A site built largely from β-strands poses an awkward chemical problem: a helical binder has to meet backbone hydrogen-bonding groups at the right angles while accommodating greasy and charged side chains that lie next to one another. The target here, a nucleotidyltransferase domain-containing protein from Eubacteriales, presented such a surface to an 82-residue minibinder. Nothing was measured at the bench; all structures and binding outcomes are computed predictions.

Target sequence: MMEDFISALKAFSENNSFIESVILVGSYARGTNQEDSDLDIVVITPNKAEMVANQDFVQNFGKVLSKQTEYYGACTSVRVWYENGPEVEFGIAEPSWIERPLDRGTYKVLSDGYQIILDKKHYFENLTPEPSPSCR

Starting binder sequence: QINIYDLYEDPRDRAVLAIVREAFPEEVAQFAQNYQRLLEMIREAEAAGEDASGKKQVFRKLANRFRQRMYPLYEELLEAAQ

Predicted structure:
Amino acid sequence: MMEDFISALKAFSENNSFIESVILVGSYARGTNQEDSDLDIVVITPNKAEMVANQDFVQNFGKVLSKQTEYYGACTSVRVWYENGPEVEFGIAEPSWIERPLDRGTYKVLSDGYQIILDKKHYFENLTPEPSPSCR
Amino acid sequence: QINIYDLYEDPRDRAVLAIVREAFPEEVAQFAQNYQRLLEMIREAEAAGEDASGKKQVFRKLANRFRQRMYPLYEELLEAAQ
Repeated sequence: MMEDFISALKAFSENNSFIESVILVGSYARGTNQEDSDLDIVVITPNKAEMVANQDFVQNFGKVLSKQTEYYGACTSVRVWYENGPEVEFGIAEPSWIERPLDRGTYKVLSDGYQIILDKKHYFENLTPEPSPSCR
Repeated sequence: QINIYDLYEDPRDRAVLAIVREAFPEEVAQFAQNYQRLLEMIREAEAAGEDASGKKQVFRKLANRFRQRMYPLYEELLEAAQ
């Protein structure tokens, strides 16, 4: 189920030039997920506004029963409930989200643990989000 | 038709939902529509003799997620009022 979702997400992202990177974050990236945990995905795209306005991309990964757009100030999430599939949060972000120096929110998300699904622009190469002994 | 306020037994939670609904009408309206549509899908499946267990699982997850979402939205309003 999760492996099938990740494989489909990677394939779709490879075939869509507007998607630059896709990472897994949250409890699934850390291996601390529970049975009812959602999948937390970050999609890096220069076309955030278009992707938020047209959410058809979610249809590629299963039968959508419901979805909800969640606004977190500078971050926009599309939460999807698939029938007989995972609950997924698609965090849609522009490349500025990964721009150095990392803002506090991005640093926390990455330092808590992430896995690369796809990284066409090499945004995550040489990125070491480990905690520093000194303040940021 | 089930009212989204019926998700909350505690009067404080109901009062918080009323405040959040006024301040974030788009987000609460999305939830209310999703809530009602899932109930209709479940009723339609059962009336047709179809298995509704997958839809019922999604219904519980959606209700749970919105219950968890309400208080962060409320806290944004408290911070804005300071």

In the starting model, the binder's helix 2 ran along the target strand from S66 to T69, hydrogen bonding through E27, Q30, F31 and N34. Helix 3 laid K55, V58, L62 and R65 across the target's L65 and W81, while binder R69 reached target Y71 and Y72. Each round tested a mutation on the best design so far, the reference.

Round 1, K55D: predicted binding deteriorated sharply versus the reference. The helix 3 lysine had rested against target L65 and formed a salt bridge with target E83, despite the like charge of target K63 nearby. The mutant could not be placed reliably on the target, so its contacts are unknown. Probably the short aspartate gave up the packing and turned attraction to E83 into repulsion.

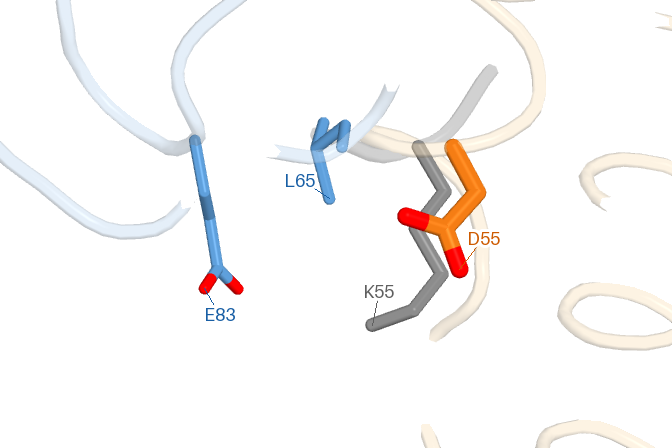
Binder mutation K55D beside target L65 and E83, with the old side chain in gray, the new one in orange and target residues in blue. Throughout, dashed lines are the polar contacts of just the one model drawn; the text counts only contacts that most of the models share.

With F31I in round 2, the binder was predicted to hold the target much as before, and the mutation was not kept. On helix 2, F31 had bonded to target Q68 through its backbone, whereas isoleucine packed against that residue. Binder E27 and N34 lost hydrogen bonds to Q68, while binder R65 switched its salt bridge from target E87 to E70 and bonded to target Y72. Gains and losses may have cancelled.

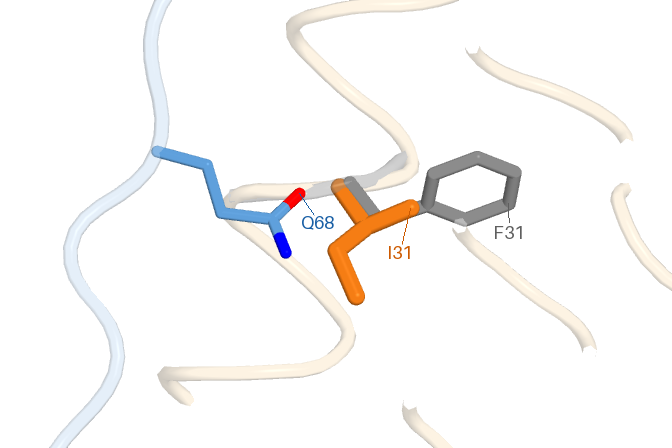
Binder mutation F31I with target Q68.

In round 3, the binder with P72E was predicted to outbind the reference by a wide margin, and replaced it. The helix 3 proline had made no lasting contact; glutamate hydrogen bonded to target Y72. Binder E27 gained a bond to the backbone of target Y71, and binder R65 left target E87 for a salt bridge with E70 and a bond to Y72. Since proline strains a helix, its removal may have mattered as much as the new side chain.

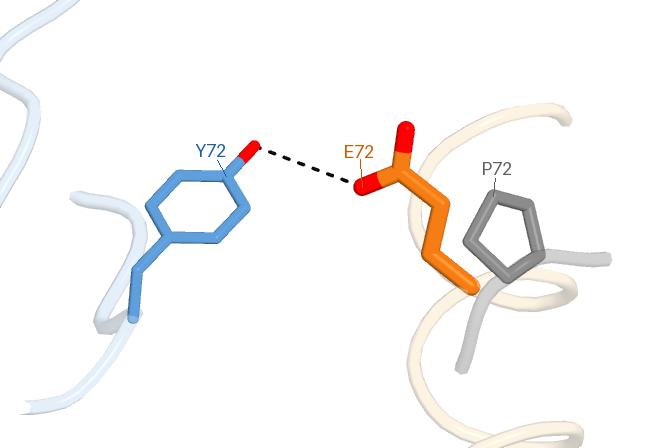
Binder mutation P72E with target Y72.

Round 4, N34T: modelled binding fell below that of the reference. The helix 2 asparagine had hydrogen bonded to target Q68 and to the backbone of target K67. Threonine bonded to Q68 and leaned against it but lost the backbone bond, plausibly because its shorter, branched side chain could not reach.

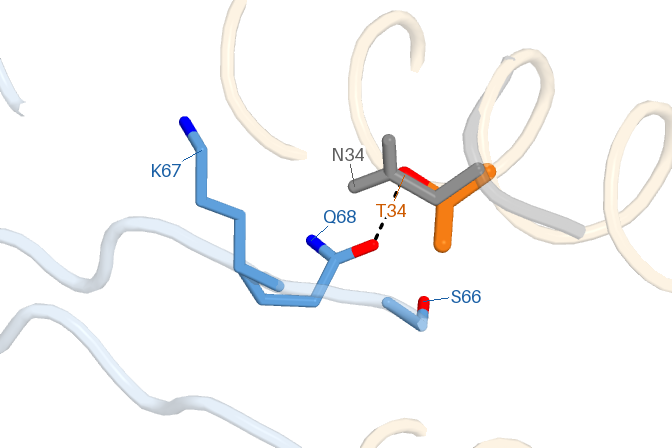
Binder mutation N34T with target S66, K67 and Q68.

With K61L in round 5, the binder was expected to bind about as avidly as before, and lysine stayed. Both side chains lay against target W81 from helix 3. The methylene stretch of a lysine is itself greasy, so leucine probably offered the indole ring little that it did not already have.

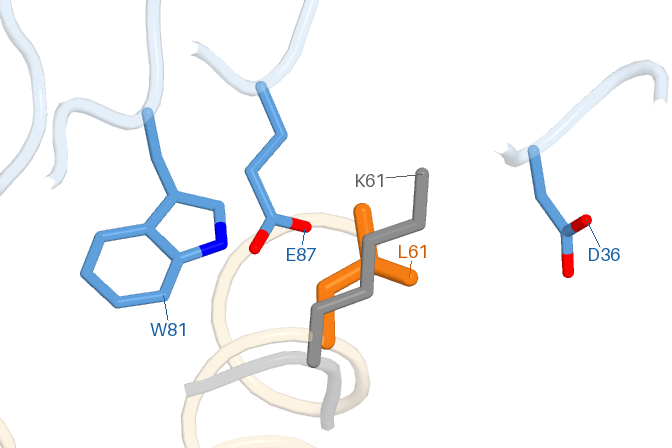
Binder mutation K61L with target D36, W81 and E87.

In round 6, the binder with E26V roughly matched the reference in predicted binding and was set aside. The helix 2 glutamate had both touched and hydrogen bonded to target Y71, while valine found no consistent partner. That interaction was apparently worth little, as is common where water competes for a polar group.

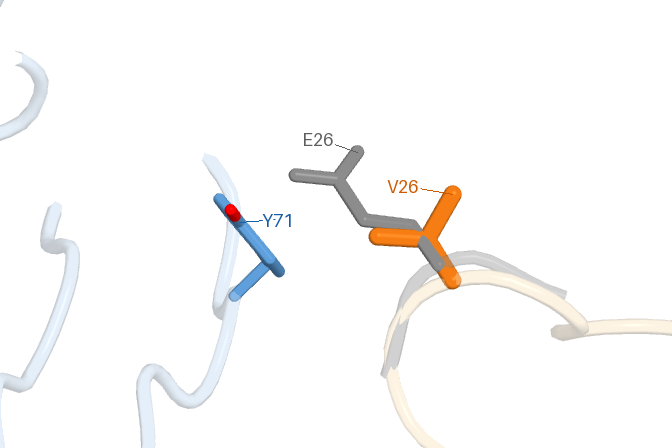
Binder mutation E26V with target Y71.

Round 7, L62D: computed binding deteriorated badly versus the reference. Leucine on helix 3 had sat against target W81. Aspartate still touched the ring and hydrogen bonded to target S66, but the binder shifted, its E26 leaving target Y71 and its N34 losing the bond to target Q68. The likely cost was stripping water from a carboxylate beside an aromatic surface.

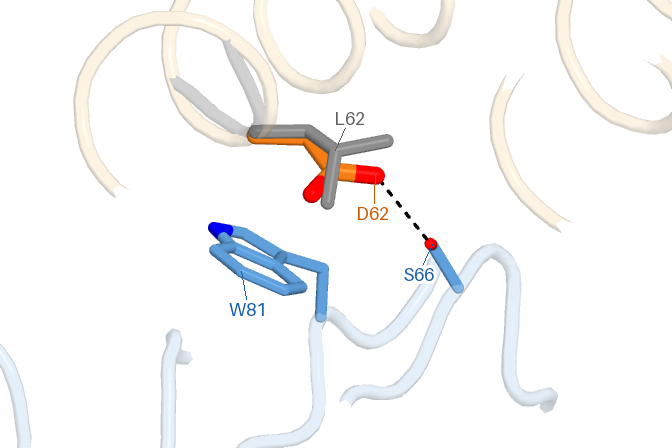
Binder mutation L62D with target S66 and W81.

With E26D in round 8, predicted affinity stayed about where it was, and so the reference stood. Aspartate preserved the charge but, being a methylene shorter, made no persistent contact with target Y71. Together with the valine result, this suggested that neither charge nor reach mattered much at binder position 26.

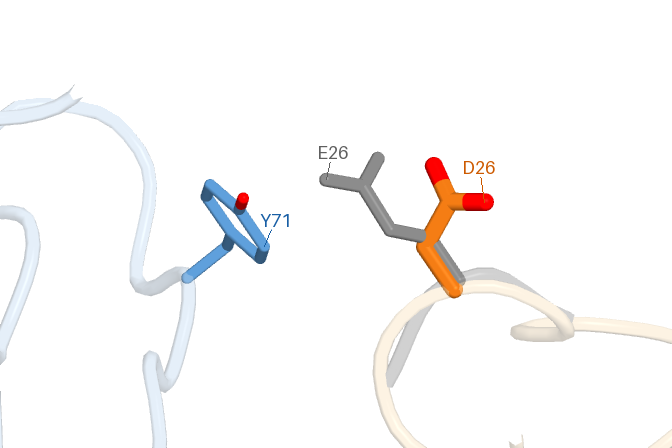
Binder mutation E26D with target Y71.

In round 9, the binder with R69I was predicted to underperform the reference severely. From helix 3, arginine had stretched across target E70 and Y72 and hydrogen bonded to the backbone of target Y71. Isoleucine retained only the E70 contact. Binder E26 also let go of target Y71, and binder E27 lost its backbone bond to target Q68, so the long arginine may have helped seat both helices.

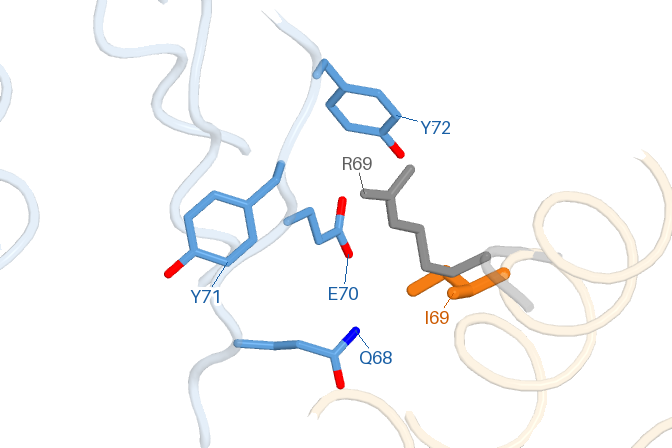
Binder mutation R69I with target Q68, E70, Y71 and Y72.

Round 10, G54R: predicted binding improved over the reference, and the mutation was carried forward with P72E. Glycine on helix 3 had made no stable contact. Arginine lay against target E83 and hydrogen bonded to the backbone of target Y82, E83 and G85; a guanidinium group is well suited to gathering carbonyls where a strand turns into a loop. This apparently outweighed the loss of binder Q30's packing against target Q68 and of binder E72's bond to target Y72.

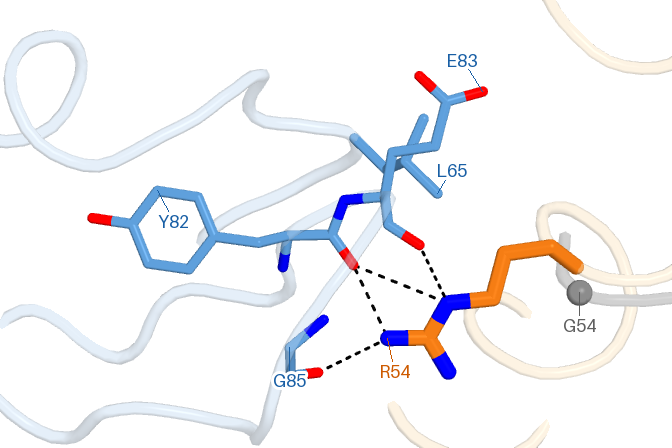
Binder mutation G54R with target L65, Y82, E83 and G85.

With N34K in round 11, the binder was expected to bind far less avidly. Lysine kept the asparagine's bond to the backbone of target K67 and added one to target Q68, and binder K61 gained a salt bridge with target E87. Against that, binder E26 left target Y71 and binder E27 came off target E70. These contacts hardly explain so large a drop, though the threonine result also pointed to a preference for asparagine's size and geometry.

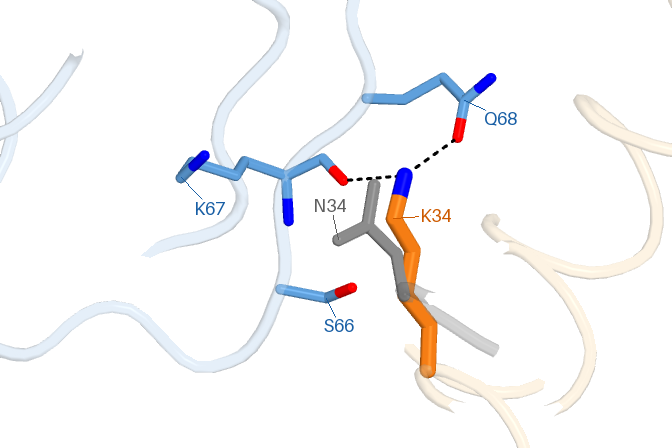
Binder mutation N34K with target S66, K67 and Q68.

In round 12, the binder with Q30D outbound the reference in the predictions and became the new reference. Like glutamine, the helix 2 aspartate hydrogen bonded to both the backbone and side chain of target T69, and it also nestled against that residue. Binder N34 now packed against target K67, and binder R54 against target L65. The shorter side chain may have let the binder settle closer while keeping the same bonds.

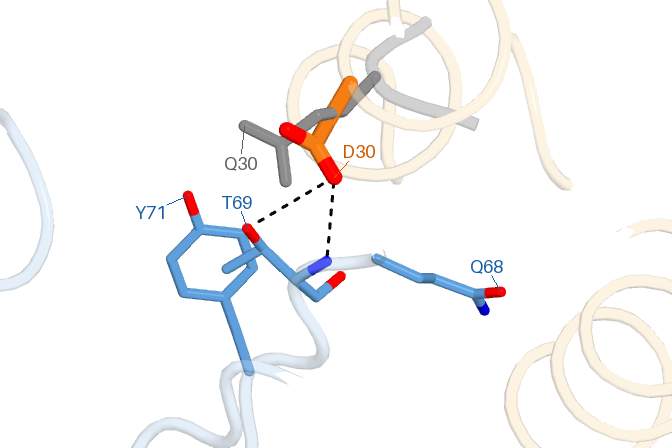
Binder mutation Q30D with target Q68, T69 and Y71.

Round 13, R69I, now alongside G54R and Q30D: predicted binding again deteriorated, though less steeply than before. Isoleucine touched target Q68, E70 and Y71, but could not replace arginine's bond to the Y71 backbone. Binder E27 and D30 also lost their bonds to the target backbone. Salt bridges gained from binder K55 and K61 to target E83 and E87, respectively, seemed insufficient compensation.

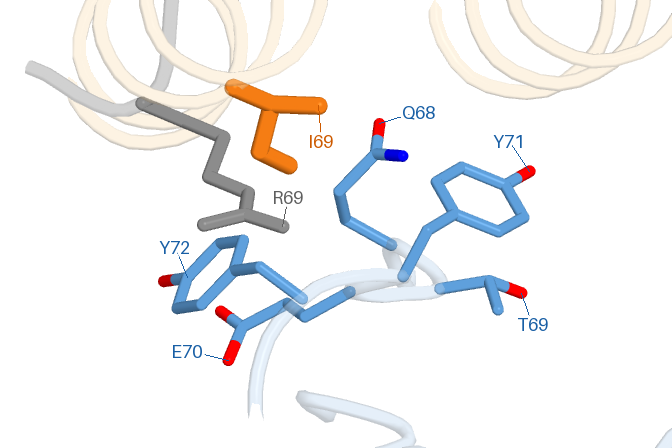
Binder mutation R69I with target Q68, T69, E70, Y71 and Y72.

With R54Y in round 14, the binder was predicted to grip the target less tightly. Tyrosine covered target L65 and E83 as arginine had, but made none of its bonds to the backbone of target Y82 and E83. The benefit of arginine therefore probably depended on its hydrogen-bond donors more than on bulk alone.

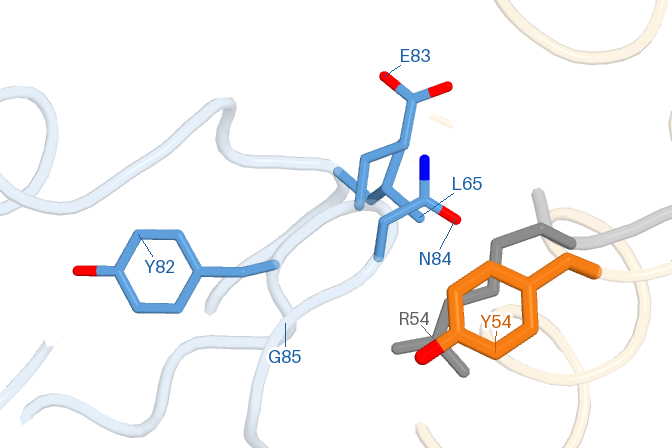
Binder mutation R54Y with target L65, Y82, E83, N84 and G85.

In round 15, the binder with V58L fell far short of the reference in computed binding. Both residues met target L65 and W81 from helix 3, but with leucine other packing was lost: binder D30 against target T69, binder R54 against target L65 and binder K61 against target W81. The extra carbon seems to have wedged open a spot that valine already filled.

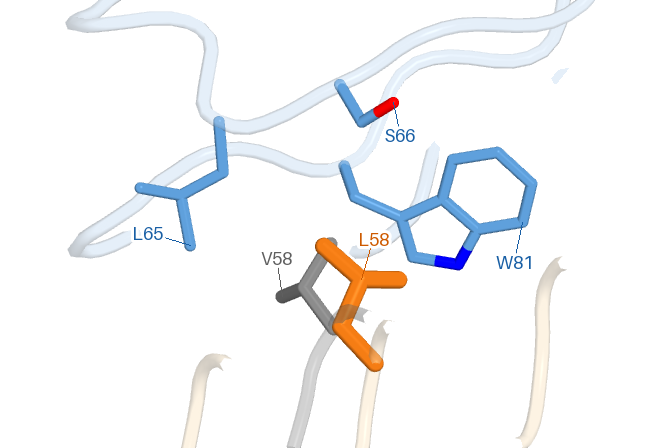
Binder mutation V58L with target L65, S66 and W81.

Round 16, K61W: predicted binding held steady versus the reference, and the mutation was not adopted. Tryptophan rested on target W81, as lysine and leucine had, and its larger ring found no additional partner. Modest nonpolar contact appeared to be enough here.

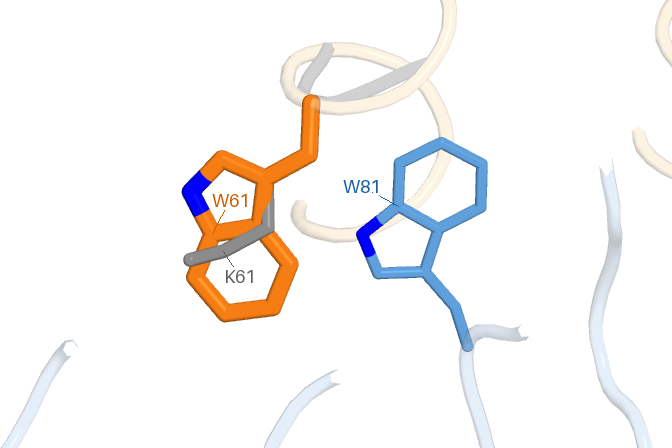
Binder mutation K61W with target W81.

The best design overall was Q30D+G54R+P72E, with far better predicted binding than the start and a confidently modelled interface.

Final binder sequence: QINIYDLYEDPRDRAVLAIVREAFPEEVADFAQNYQRLLEMIREAEAAGEDASRKKQVFRKLANRFRQRMYELYEELLEAAQ

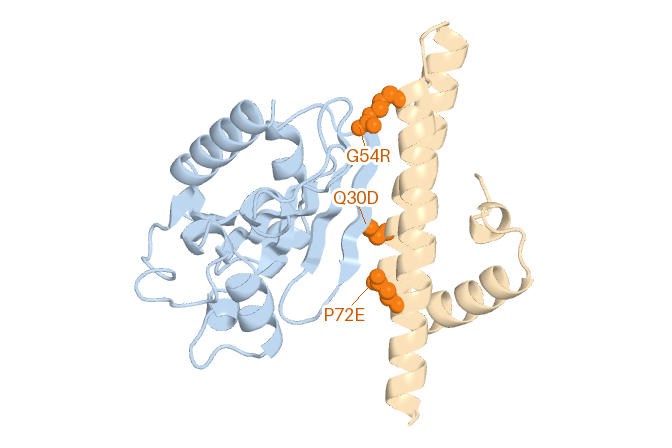
The whole final complex, with the target in pale blue, the binder in pale orange and the side chains of Q30D+G54R+P72E as orange spheres.

Taken together, the predictions favored a binder that hydrogen bonds to the target's backbone around a closely fitted hydrophobic patch. Along the target strand from K67 to Y71, that meant a short aspartate at binder position 30, asparagine at 34 and arginine at 69, supported by binder E27. The target backbone at Y82 and E83 was best served by arginine at binder position 54. Over target L65 and W81, the models preferred a compact valine at binder position 58, a nonpolar leucine at 62 and lysine at 55; binder R65 also covered W81 and paired with target E70, but was never varied. Glutamate was favored over proline at binder position 72, perhaps for the sake of the helix, since its direct contact did not persist.

Binder positions 26, 31 and 61 tolerated what was tried. The predictions argued against aspartate at 55 or 62, extra bulk at 58, threonine or lysine at 34, and any exchange of the backbone bonds made from 54 or 69 for packing alone.